# Nanobody design against a Marinicella DUF3240 protein

The target is a DUF3240 domain-containing protein from Marinicella.

Target sequence: MNDPQLLTIIIPLSMKNTLVDVLMAYQDISGFTMTKVAGFSRRHSQYNIKEQVAGYQNFFRIEVALSRVQVKPLLQHLCQFKDRFPLRYWLLPLTDTGVIDPDSDCQAMDQDLPQSEDHHITKDSN

Starting nanobody, numbered sequentially like the target: QVQLVESGGGLVQVGGSLRLSCVVSGSISILPLLGWYRQAPGKRREMVADITRDGNIGYAGSVKGRFTISRDNAKKTSYLQMNNVKPEDTGVYYCRLYAAGSYWGQGTQVTVSS

Every structure and binding effect described here is calculated, and none is measured.

## CDR2 and CDR3 along the target's helices

Problem: Up, down or flat: where does predicted binding go after T52Y+Y98M+A99N?

Solution: Sharply down, with no reliable binding pose. In the starting design, our incumbent, Thr52 grazes target Ser14, Met15 and Thr18, Tyr98 rests against target Gln80 and Phe81, and Ala99's backbone hydrogen-bonds to that glutamine. Crowding at 52 or losing the ring at 98 could be responsible.

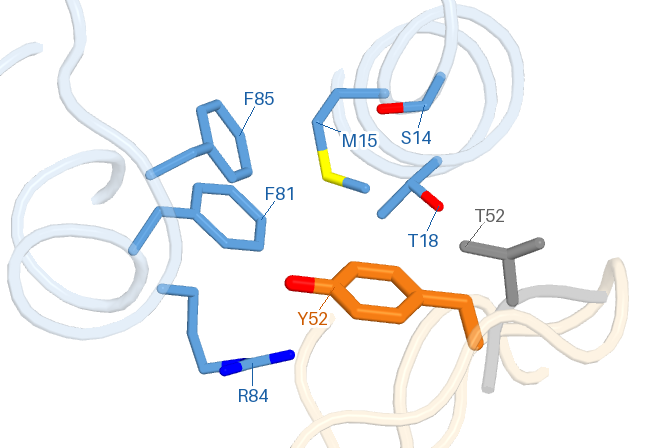
T52Y near target Ser14, Met15 and Thr18, with the old side chain gray, the new one orange and target residues blue. Dashes in these pictures mark polar contacts in a single prediction; the text counts only contacts that most of the models share.

Problem: Is N56D+G58N+A99F predicted to weaken binding?

Solution: No, it strengthens it and becomes the incumbent. Positions 56 and 58 previously only skimmed the target. Now Asp56 meets target Ser14 and forms a salt bridge and backbone hydrogen bond with target Arg84, which Asn58 also lies against. Phe99 covers target Ala25, its backbone bonding to target His77 as well as Gln80, and framework Tyr37 gains a hydrogen bond to target Asp83. Charge pairing and hydrophobic burial may both contribute.

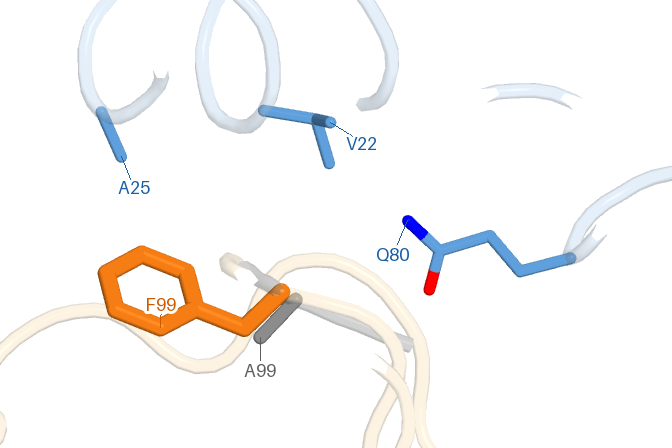
A99F beside target Val22, Ala25 and Gln80.

Problem: Would ordering D50V+F99H+G101I give us a better predicted binder?

Solution: No, a far worse one, with no credible pose. Valine cannot keep Asp50's salt bridge to target Arg84, and histidine is more polar than Phe99 against target Ala25. Isoleucine also adds bulk where Gly101 brushes target His77 and Gln80.

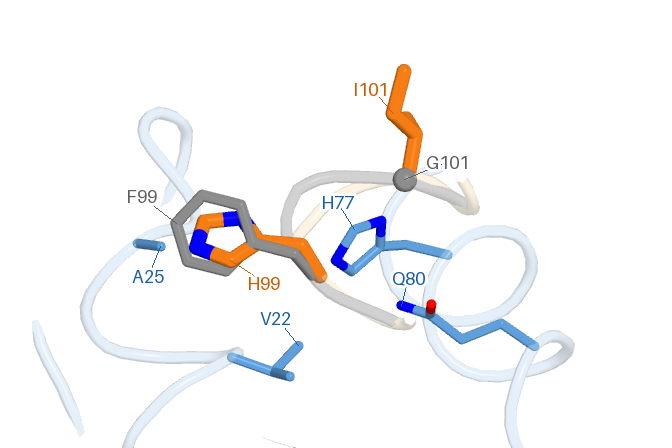
F99H+G101I laid onto the incumbent's pose, near target Val22, Ala25, His77 and Gln80.

Problem: Is T52I+S102D worth pursuing for binding?

Solution: No, it is predicted to bind far worse and finds no settled pose. Thr52 only grazes the target around Thr18, as Ser102 does at target Gln80, so these slight contacts leave the loss unexplained.

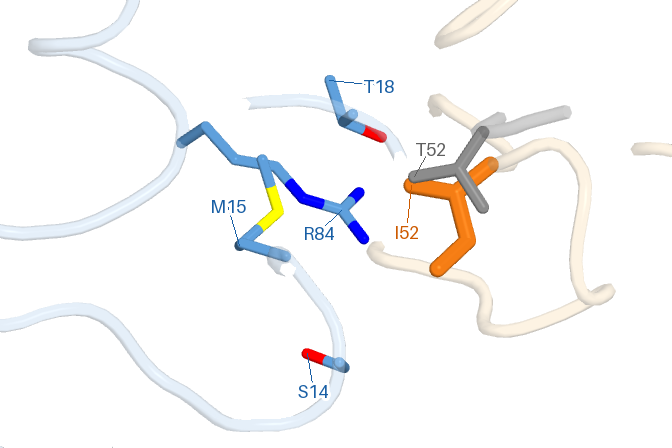
T52I near target Ser14, Met15, Thr18 and Arg84.

Problem: Is P32E+R96K+Y98W predicted to improve on the incumbent?

Solution: No, it is a large step backward, without a dependable pose. Pro32 in CDR1 sits against target Thr18, Asp21 and Val22, where glutamate could be repelled by the aspartate. Tryptophan enlarges the ring against target Gln80 and Phe81, while Arg96 had little contact to lose.

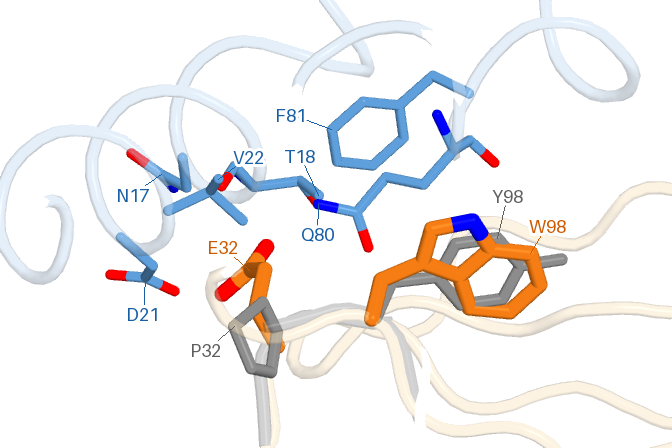
P32E+Y98W laid onto the incumbent's pose, near target Thr18, Asp21, Val22, Gln80 and Phe81.

Problem: Does D50S+T52P+D56E make the modelled binder stickier?

Solution: No, much less sticky, and no pose is convincing. Asp50 and Asp56 both pair with target Arg84. Serine removes one charge, glutamate extends the other, and proline at 52 may distort the loop between them.

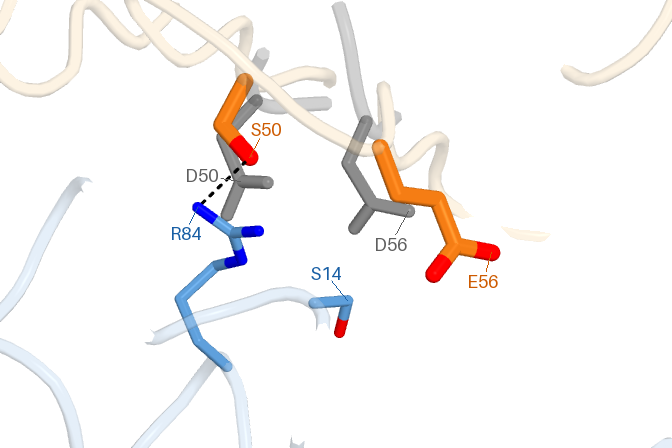
D50S+D56E near target Ser14 and Arg84.

Problem: Up, down or flat: what is the prediction for F99W?

Solution: Flat, so the incumbent stays. Tryptophan covers target Ala25 as phenylalanine did, although the backbone bonds to target His77 and Gln80 disappear and binder Ile30 leaves target Asp21. Either large hydrophobic ring seems to serve here.

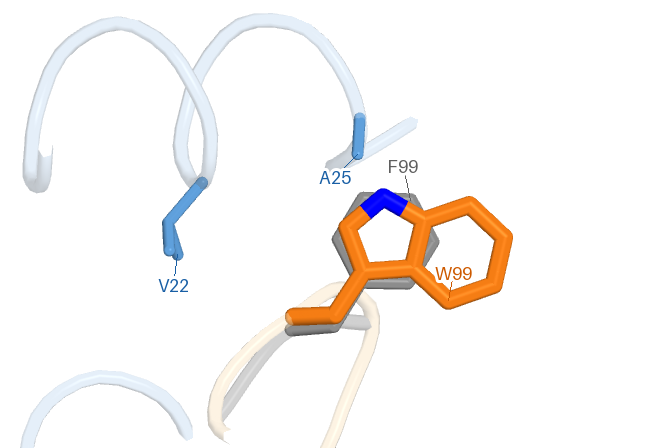
F99W beside target Val22 and Ala25.

Problem: Does T52S+D56N+F99A weaken computed binding?

Solution: Yes, it does. Asn56 loses the salt bridge to target Arg84, Ala99 no longer reaches target Ala25, and Ser52 grazes only target Thr18. Binder Pro32, Leu33 and Tyr37 also lose contacts. Undoing the acid and the ring together supports their joint value, though the change at 52 may contribute.

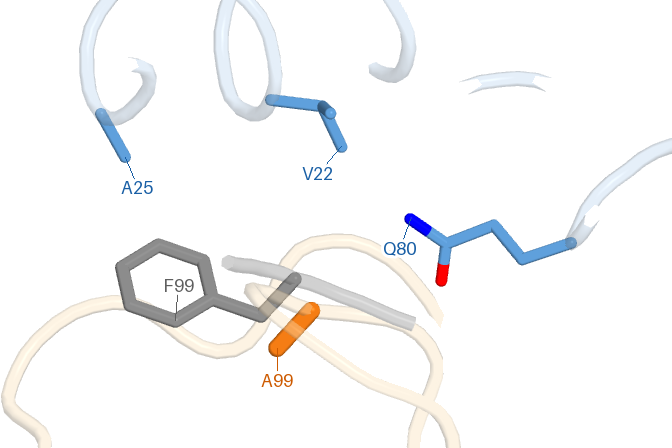
F99A near target Val22, Ala25 and Gln80.

## CDR1 and the polar edge of CDR2

Problem: Would ordering L33Y give us a better predicted binder?

Solution: No, a far worse one that cannot be placed reliably. Leu33 nestles against target Phe81. This substitution stands alone, so we can infer that the site tolerates tyrosine poorly, perhaps because of its rigid bulk or its hydroxyl.

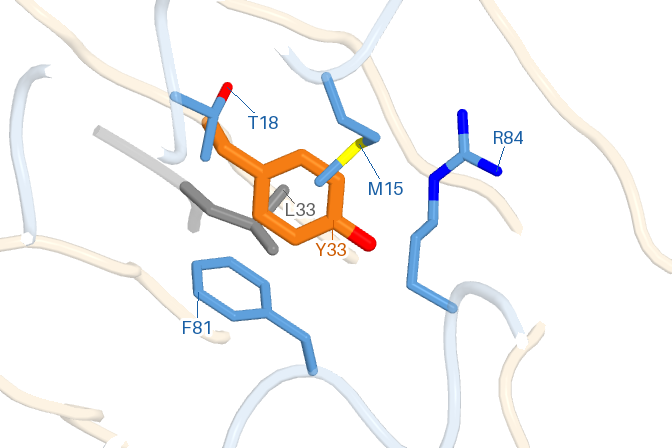
L33Y among target Met15, Thr18, Phe81 and Arg84.

Problem: Is T52S+R53S+A100S worth pursuing for binding?

Solution: No, predicted binding is far worse, with no trustworthy pose. Thr52 and Ala100 touch the target only lightly, whereas Arg53 forms a salt bridge with target Asp21. Losing that charge is the likeliest cause, though it is not isolated.

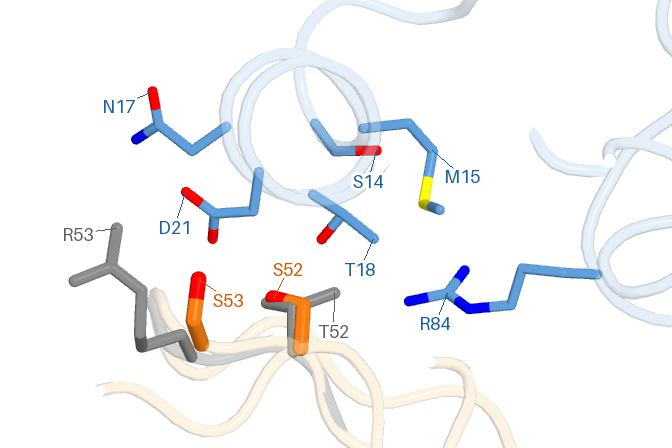
T52S+R53S laid onto the incumbent's pose, near target Ser14, Thr18 and Asp21.

Problem: Is L33G+D54T+F99I predicted to be an improvement?

Solution: No, it falls far behind and has no clear pose. Glycine removes the side chain against target Phe81, threonine replaces an aspartate that hydrogen-bonds to target Asn17, and isoleucine replaces the ring over target Ala25. Any of these could matter.

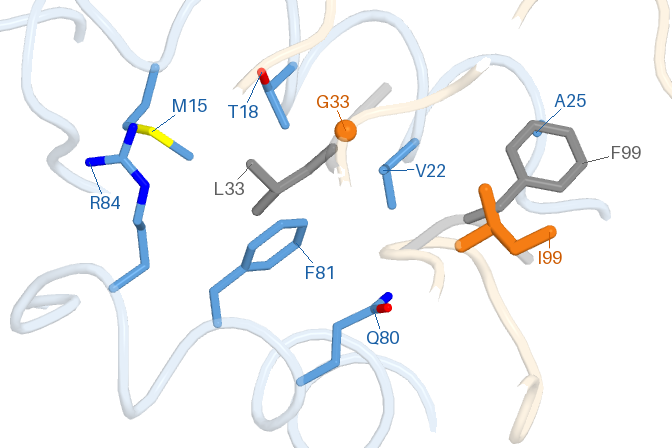
L33G+F99I laid onto the incumbent's pose, near target Val22, Ala25, Gln80 and Phe81.

Problem: Does T52I+R53G make the binder stickier in the model?

Solution: No, far less sticky, and its pose is unresolved. Glycine gives up Arg53's salt bridge to target Asp21. However, Ile52 already appeared in a poor design that kept Arg53, so both substitutions remain suspects.

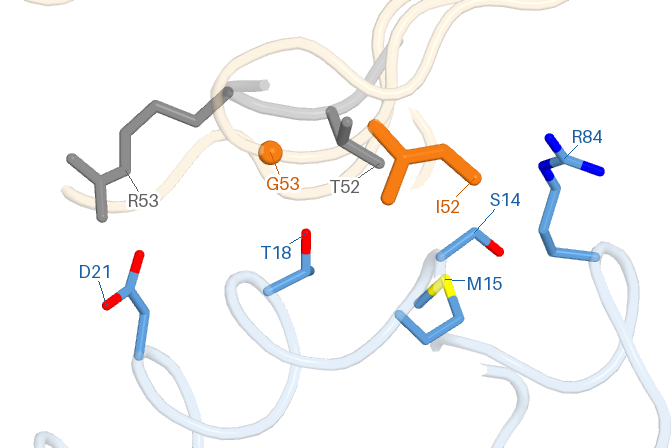
T52I+R53G near target Ser14, Thr18, Asp21 and Arg84.

## The CDR3 tip and the CDR2 flank

Problem: Up, down or flat: how does predicted binding respond to A100T?

Solution: Sharply up, giving a new incumbent. Ala100 brushes target His77, and Thr100 brushes target Ala25 as well. Such light contact does not explain so large a gain, though a β-branched side chain might steady the loop.

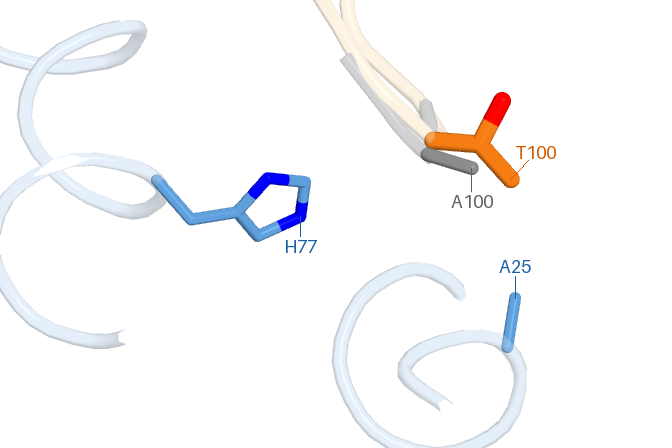
A100T beside target Ala25 and His77.

Problem: Is T52E+T100S+G101N expected to weaken binding?

Solution: Yes, severely, leaving no reliable pose. Glutamate brings charge and length to Thr52's spot near target Met15 and Thr18. Serine removes Thr100's methyl group, and asparagine may restrict the backbone at 101, near target His77 and Gln80. We cannot separate these effects.

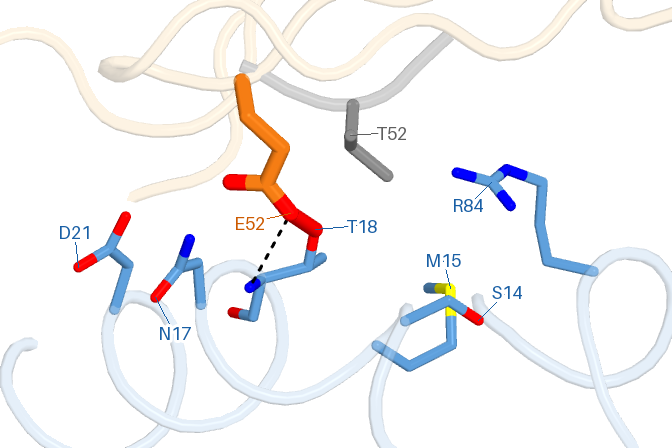
T52E near target Ser14, Met15, Thr18, Asp21 and Arg84.

Problem: Would ordering D56N+I57E+F99S give us a better predicted binder?

Solution: No, a much worse one. Asn56 trades the salt bridge with target Arg84 for a hydrogen bond to the backbone of target Ser14. Glu57 does not replace that pairing and loses even Ile57's faint contact. Ser99 keeps a backbone bond to target Gln80 but uncovers target Val22 and Ala25, and binder Tyr37 loses target Asp83. Again, removing the acid and the ring accompanies a decline.

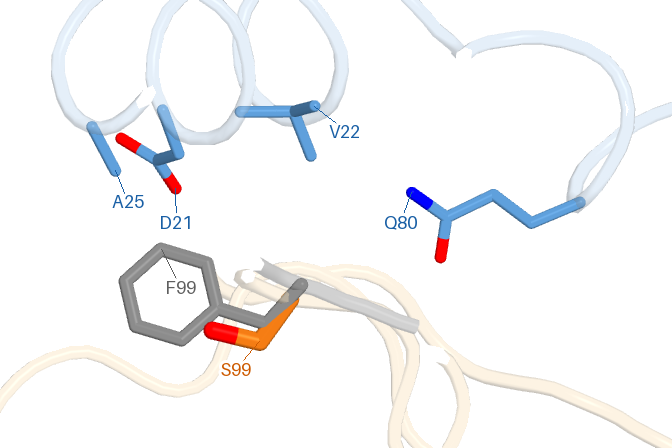
F99S near target Asp21, Val22, Ala25 and Gln80.

## Around target Met15 and Arg84

Problem: Is L33M+R53K worth pursuing for binding?

Solution: Yes, it is predicted to bind better and becomes the incumbent. Where Leu33 lay against target Phe81, Met33 also reaches target Met15 and Arg84. Lys53 preserves the salt bridge to target Asp21. A flexible chain may fill space that tyrosine could not fit, although neither substitution is tested alone.

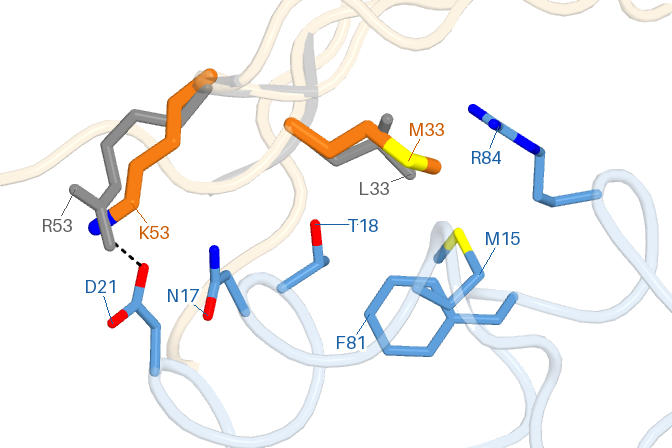
L33M+R53K near target Met15, Asp21, Phe81 and Arg84.

Problem: Is T52R+I57L predicted to improve on the incumbent?

Solution: No, it is a major step backward. Unlike threonine, Arg52 presses against target Ser14 and Met15 and hydrogen-bonds to the serine's backbone, but it puts positive charge beside target Arg84. Leu57 makes no lasting contact, binder Tyr37 and Met47 lose target Asp83, and binder Asp54 no longer rests against target Asn17. Repulsion and displacement plausibly outweigh the new contacts.

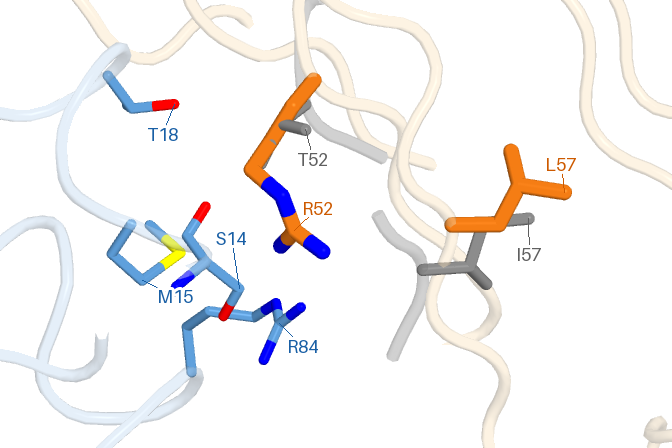
T52R+I57L near target Ser14, Met15, Thr18 and Arg84.

Problem: Does D50W make the modelled binder stickier?

Solution: No, far less sticky, with no credible pose. This lone substitution replaces an acid paired with target Arg84 by a bulky, neutral ring. Lost charge fits the poor designs with valine and serine here too, and crowding may add to it.

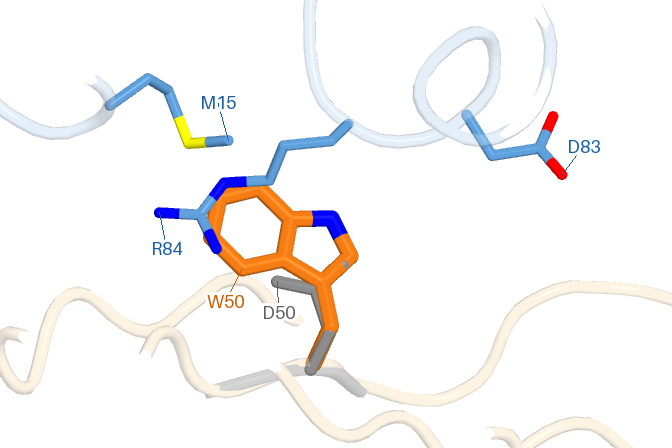
D50W laid onto the incumbent's pose, near target Met15, Asp83 and Arg84.

## What this target wants

The best design carries L33M+R53K+N56D+G58N+A99F+A100T. It is predicted to bind far better than the start, with a confidently modelled interface.

Final sequence: QVQLVESGGGLVQVGGSLRLSCVVSGSISILPMLGWYRQAPGKRREMVADITKDGDINYAGSVKGRFTISRDNAKKTSYLQMNNVKPEDTGVYYCRLYFTGSYWGQGTQVTVSS

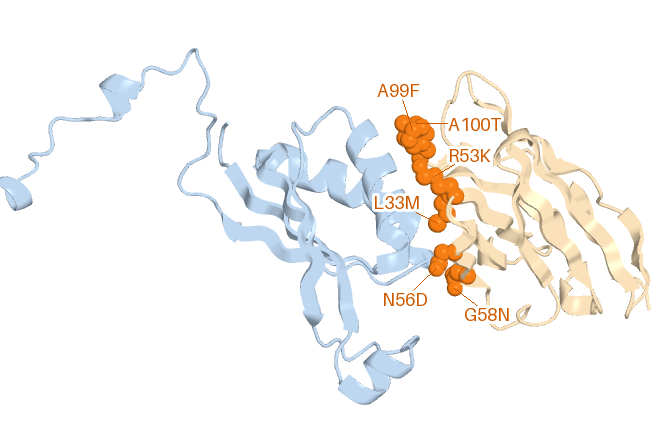
The final complex, with the target pale blue, the binder pale orange and side chains that differ from the start as orange spheres.

The predictions favor complementary charges: aspartates at binder positions 50 and 56 around target Arg84, with Asn58 alongside, and lysine or arginine at 53 facing target Asp21. The best design also keeps hydrogen bonds from binder Asp54 to target Asn17 and from binder Tyr37 to target Asp83.

For packing, they favor a flexible hydrophobic side chain at 33 against target Met15 and Phe81, and phenylalanine or tryptophan at 99 over target Ala25. Threonine at 100 gives the clearest single gain. Binder Ile30 and Pro32 remain against target Asp21, and binder Tyr98 against target Gln80 and Phe81.

The predictions argue against tyrosine at 33, tryptophan at 50, removing the salt-bridging charges, and placing like charges near target Asp21 or Arg84. Binder Thr52 is safest left alone despite its light contact: every design that changes it fares worse, though always with other substitutions present.